The binder, a nanobody, covers a mostly helical face of a MarR-family transcriptional regulator from Bradyrhizobium, where hydrophobic patches lie among charged and polar side chains. All structures and outcomes here are computer predictions, with no measurement behind them.

Target: MSKKSTRLQSAEPTVPVDHQKILGLAVNTLGRNIVWSLSKRTARHGVLPGVYPIIAWLMQLPDSTQAELSRLVGIEQPTMAITLRRMERDGLIQRKPDPDHGRRSHVTLSAKGRKLSQVMRAAAHEVEKLATDGLSAAEVDQFFRLAGIMIQNLNIERYGRK

Starting nanobody: QVQLQESGGGLVQPGGSLRLSCAASGDISSITTVGWYRQAPGHQRELVAVKVGKYLEFYTESVKGRFTISRDNARKMVYLQMNSLKPEDTAVYYCNARPNPWDDPDAIERSYWGQGTQVTVSS

Numbering runs sequentially along each chain rather than by an antibody scheme. Each design mutates the parent, the best nanobody so far, and is compared with it.

## Design 1

The mutations are threonine 33 to glycine in CDR1 and phenylalanine 58 to serine in CDR2. Thr33 hydrogen-bonds to target Gln60, and Phe58 lies against target Trp57 and Leu72. Computed binding drops sharply, and the parent stays. The model cannot place the binder reliably, perhaps because a polar anchor and a hydrophobic one vanish together.

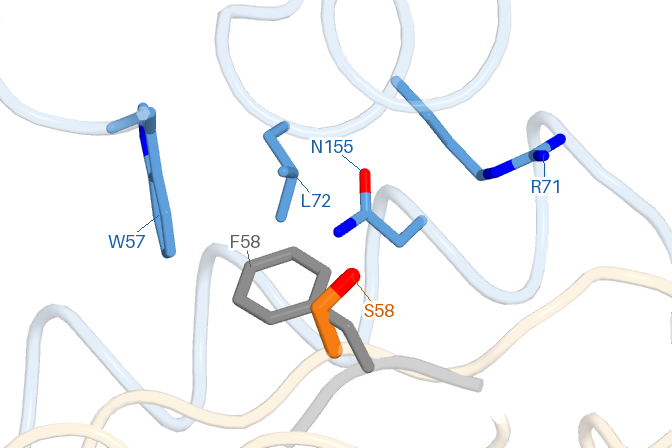
Phenylalanine 58 to serine near target Trp57, Arg71, Leu72 and Asn155, with the old side chain gray, the new orange and target residues blue. Here and below, any dashes link polar atoms that lie close in one sampled model; a bond that most other predictions lack is treated as absent in the text.

## Design 2

This design changes threonine 33 to proline and, in CDR3, glutamate 109 to phenylalanine. The old residues hydrogen-bond to target Gln60 and form a salt bridge with target Arg114, respectively. Computed binding holds level, so neither mutation is kept. Each ring rests against the same partner, suggesting that packing can stand in for these polar bonds.

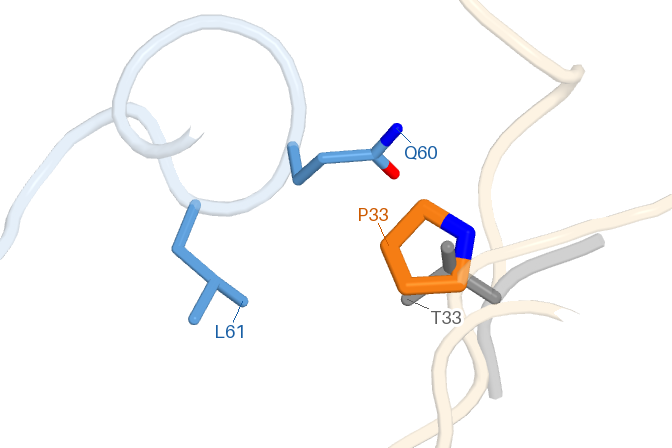
Threonine 33 to proline beside target Gln60 and Leu61.

## Design 3

Next come glutamate 57 to glutamine in CDR2 and proline 101 to glycine in CDR3. Glu57 grazes target Gln152, while Pro101 contacts target Met59 and Gln60. The design matches the parent in silico and is set aside. Gln57 stays peripheral. Gly101 forms a backbone hydrogen bond with target Met59, and binder Asn100 bonds to target Gln60, possibly offsetting the missing ring.

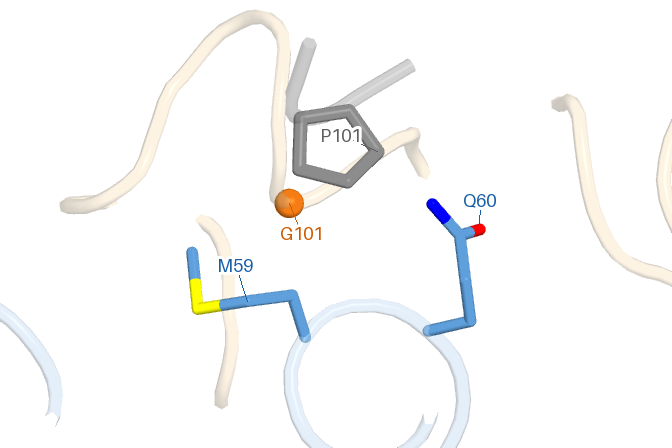
Proline 101 to glycine beside target Met59 and Gln60.

## Design 4

CDR3 takes arginine 98 to lysine and asparagine 100 to valine. Arg98 leans on target Pro62, and Asn100 just reaches target Gln60. Computed binding is essentially unchanged, and the parent remains. Lys98 moves to target Gln60 and Val100 meets target Arg121, but binder Pro101 and Trp102 lose packing, so gains and losses may cancel.

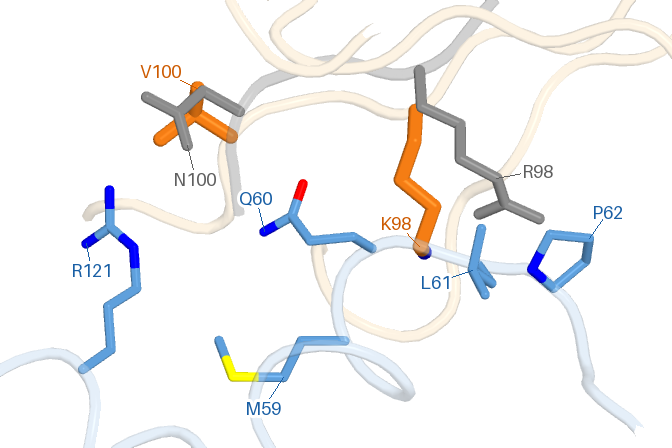
Arginine 98 to lysine and asparagine 100 to valine, with target Met59 through Pro62 and Arg121.

## Design 5

Here the mutations are threonine 32 to leucine in CDR1 and aspartate 103 to lysine in CDR3. Thr32 has no consistent target partner, and Asp103 skims target Arg121. The design outperforms in silico and becomes the parent. Leu32 only brushes target Gln60, and Lys103 remains at the fringe of Arg121, so the contacts leave the gain unexplained.

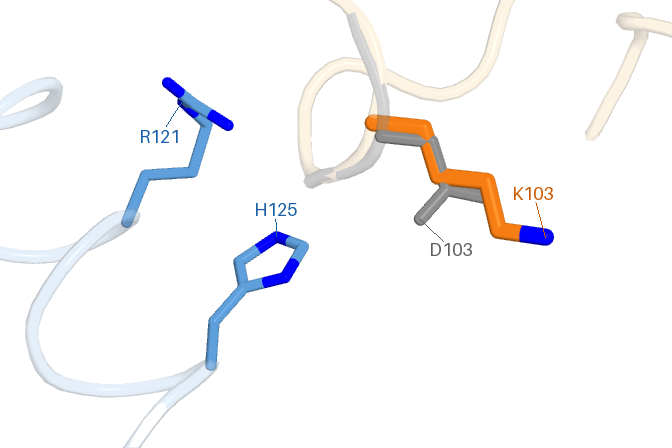
Aspartate 103 to lysine near target Arg121 and His125.

## Design 6

Glutamate 57 to leucine is paired with glutamate 109 to aspartate. Glu57 hardly meets target Gln152, whereas Glu109 pairs with target Arg114. Computed binding goes up, and both mutations carry forward. Leu57 remains marginal, Asp109 keeps the salt bridge, and binder Phe58 shifts from target Trp57 to Arg71. A shorter acid may hold the bridge with less flexibility to lose, though neither mutation is tested alone.

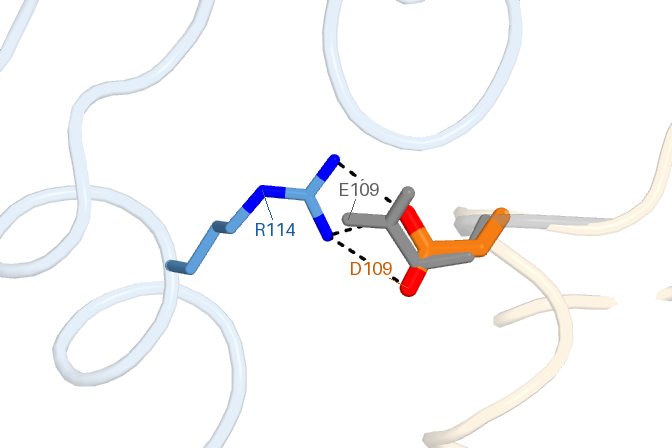
Glutamate 109 to aspartate beside target Arg114.

## Design 7

CDR2 receives leucine 56 to tryptophan and phenylalanine 58 to aspartate. Leu56 touches target Trp57, and Phe58 covers target Arg71 and Leu72. This design underperforms in silico and is dropped. Trp56 extends to target Ile151, and Asp58 forms a salt bridge with Arg71. The new charge pair may not repay the lost hydrophobic cover on Leu72.

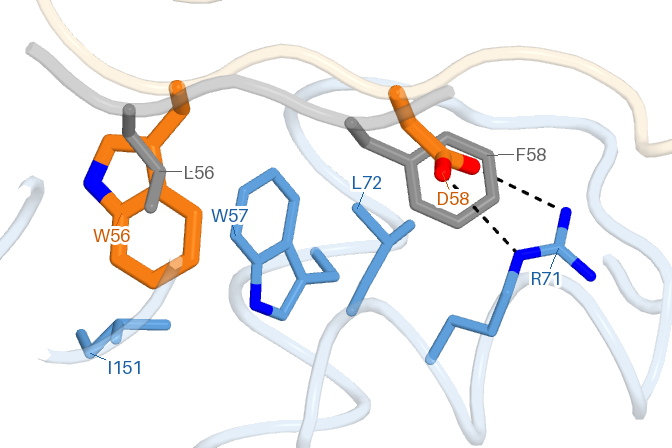
Leucine 56 to tryptophan and phenylalanine 58 to aspartate, with target Trp57, Arg71, Leu72 and Ile151.

## Design 8

The CDR3 mutations are proline 101 to tyrosine and proline 105 to tryptophan. Pro101 sits on target Met59 and Gln60, and Pro105 on target Arg121. Computed binding goes down, leaving the parent in place. Both aromatics spread over target Met59, Ser117 and Arg121, yet binder Lys54 and Tyr55 release target Asp141. Bulk in CDR3 may lever CDR2 out of position.

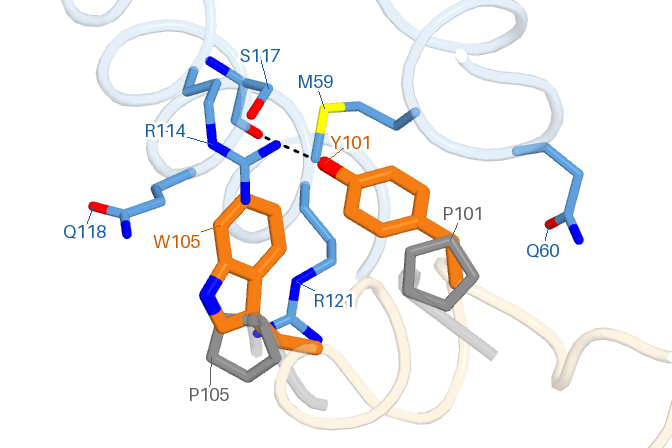
Proline 101 to tyrosine and proline 105 to tryptophan, with target Met59, Gln60, Arg114, Ser117, Gln118 and Arg121.

## Design 9

This pair is threonine 33 to aspartate and proline 101 to leucine. Both old residues touch target Gln60, and Pro101 also touches target Met59. The design underperforms badly in silico and is discarded. Asp33 and the Leu101 backbone hydrogen-bond to Gln60, but CDR2 again lets go of target Asp141. A larger residue 101 is the shared suspect, although the charge at 33 could contribute.

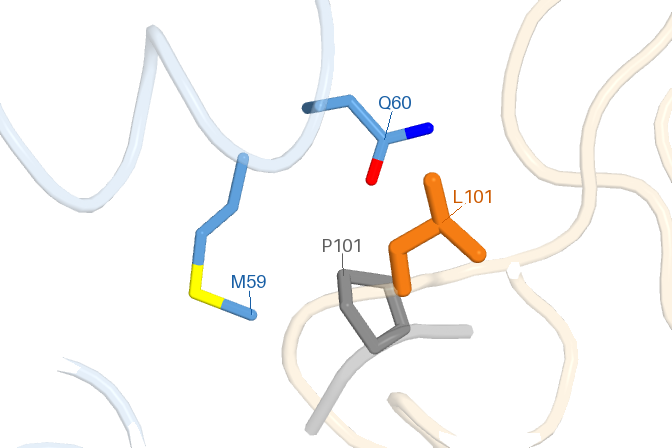
Proline 101 to leucine beside target Met59 and Gln60.

## Design 10

CDR3 now takes proline 101 to alanine and serine 111 to alanine. Pro101 rests on target Met59 and Gln60, while Ser111 makes no lasting contact. Computed binding rises, giving a new parent. Ala111 stays clear of the target. Ala101 still packs against Met59, and its backbone and that of binder Pro99 hydrogen-bond to Gln60. A methyl group may preserve packing while letting the loop settle closer.

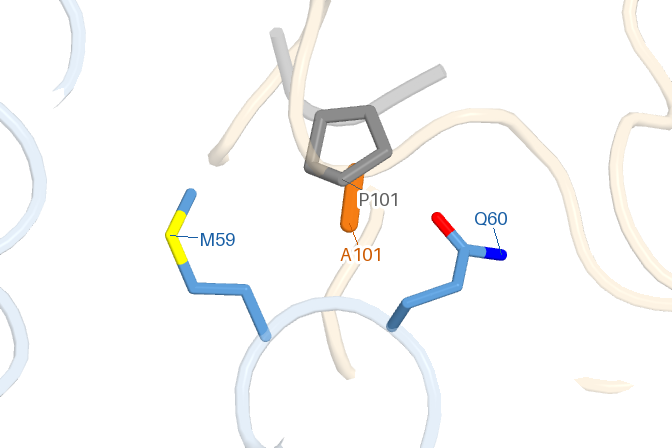
Proline 101 to alanine beside target Met59 and Gln60.

## Design 11

The mutations are tyrosine 55 to tryptophan and phenylalanine 58 to tryptophan, both in CDR2. Tyr55 hydrogen-bonds to target Asp141 and lies along Phe144 and Arg145; Phe58 touches target Trp57, Arg71 and Leu72. Computed binding falls, and the parent stands. Trp55 relocates to target Trp57 and Ile151, and Trp58 contacts target Glu68 and Arg71. The larger rings seem to fit the original sites poorly.

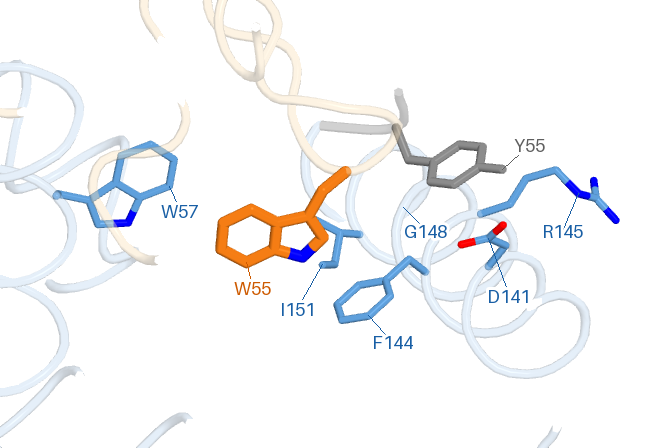
Tyrosine 55 to tryptophan, with target Trp57, Asp141, Phe144, Arg145, Gly148 and Ile151.

## Design 12

Leucine 56 to threonine accompanies arginine 98 to threonine. The old side chains lie on target Trp57 and Pro62, respectively. The design underperforms in silico and goes no further. The binder shifts: Thr56 meets target Asn155 and Lys162, Thr98 makes only glancing contact, and the bonds to target Asp141 break. The shorter side chains probably cannot maintain the packing that sets the orientation.

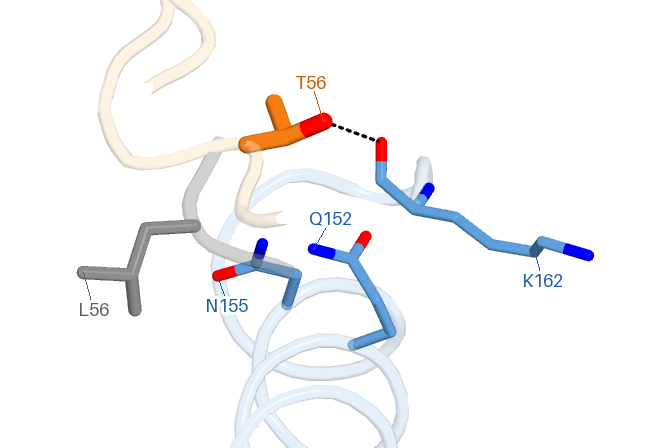
Leucine 56 to threonine near target Gln152, Asn155 and Lys162, with the old binder superimposed on the new pose.

## Design 13

The changes are leucine 32 to phenylalanine and leucine 57 to isoleucine. Leu32 now packs against target Gln60, and Leu57 grazes target Gln152. Outperforming in silico, this design takes over as parent. Both positions keep their partners. A flat ring may cover the glutamine better, but the contacts do not show which mutation helps.

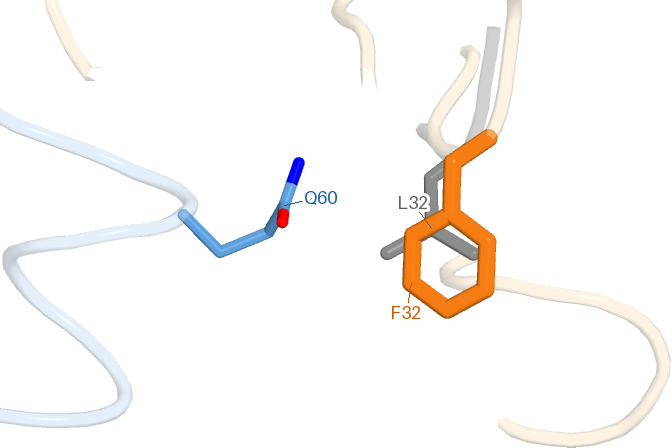
Leucine 32 to phenylalanine beside target Gln60.

## Design 14

CDR2 takes tyrosine 55 to valine and tyrosine 59 to phenylalanine. Tyr55 engages target Asp141, Phe144 and Arg145, and the Tyr59 backbone hydrogen-bonds to target Arg71. Computed binding goes down steeply, so the parent is retained. Val55 slides to target Gly148 and Ile149, Phe59 meets target Lys162, and binder Lys54 loses its salt bridge. Lacking both ring and hydroxyl, valine likely cannot secure the loop at Asp141.

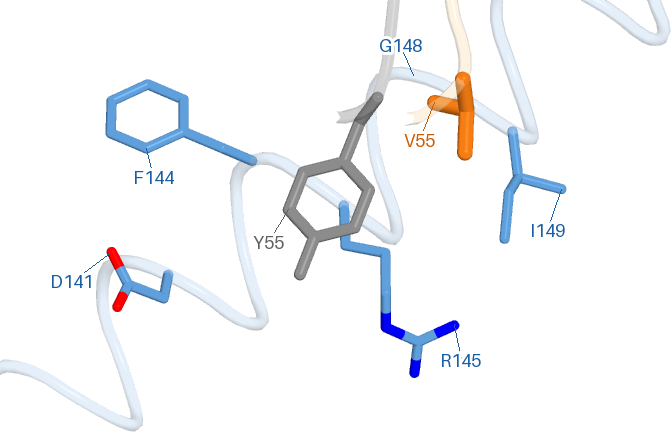
Tyrosine 55 to valine, with target Asp141, Phe144, Arg145, Gly148 and Ile149.

## Design 15

In CDR3, the mutations are tryptophan 102 to phenylalanine and proline 105 to glutamate. Trp102 hydrogen-bonds to the target's Ala56 backbone and packs against Ala56, Trp57, Met59 and Gln60. Pro105 touches target Met59, Gln118 and Arg121. The design underperforms in silico and is not kept. Phe102 retains only Ala56 and Gln60 and lacks the indole's hydrogen-bond donor. A new salt bridge from Glu105 to Arg121 apparently cannot compensate.

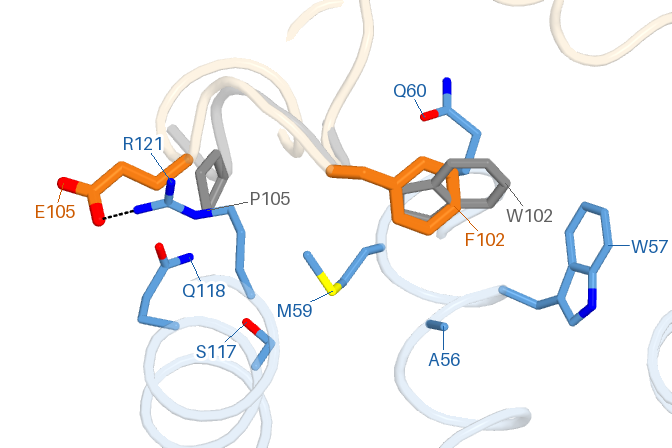
Tryptophan 102 to phenylalanine and proline 105 to glutamate, with target Ala56, Trp57, Met59, Gln60, Ser117, Gln118 and Arg121.

## Design 16

This design combines phenylalanine 32 to tryptophan with lysine 103 to glycine. Phe32 covers target Gln60, and the Lys103 backbone hydrogen-bonds to target Arg121. Computed binding declines, and the parent holds. Trp32 stays on Gln60, but Gly103 only skirts the target, and binder Trp102 trades its Ala56 bond and Trp57 packing for Arg121. Glycine may leave the loop too loose to hold that tryptophan.

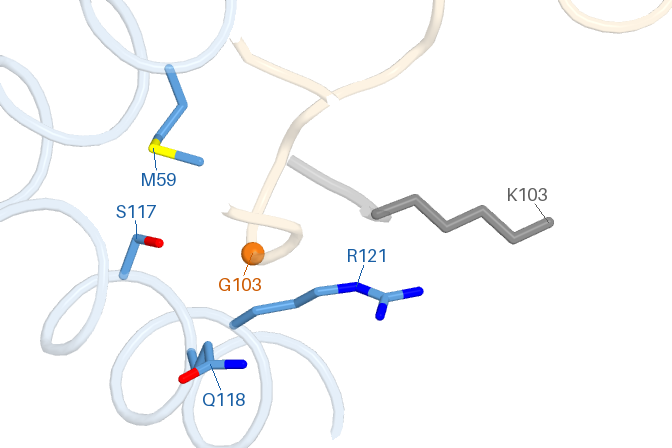
Lysine 103 to glycine near target Met59, Ser117, Gln118 and Arg121, with the old binder superimposed on the new pose.

## What the target wants

Design 13 is the best overall, far outperforming the start in silico with a confidently modelled interface. It carries Phe32, Ile57, Ala101, Lys103, Asp109 and Ala111.

Final nanobody: QVQLQESGGGLVQPGGSLRLSCAASGDISSIFTVGWYRQAPGHQRELVAVKVGKYLIFYTESVKGRFTISRDNARKMVYLQMNSLKPEDTAVYYCNARPNAWKDPDAIDRAYWGQGTQVTVSS

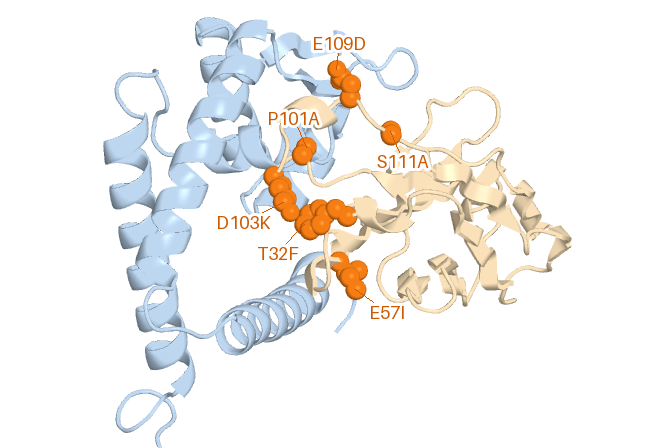
The final complex, with the target pale blue, the binder pale orange and side chains differing from the start as orange spheres.

The predictions favor close packing around target Ala56 through Gln60. On the binder, that means phenylalanine at 32, threonine or perhaps proline at 33, a small residue at 101 and tryptophan at 102. Binder Leu56 and Phe58 supply hydrophobic cover for target Trp57 and Leu72. At the edges, the predictions favor Lys54 and Tyr55 against target Asp141, Pro105 against target Arg121, and aspartate at 109 facing target Arg114.

They disfavor bulk at binder 101 and 105, glycine at 103, replacement of Tyr55 or Phe58, and new salt bridges bought with lost packing. Because mutations come in pairs, each single-position preference remains an inference.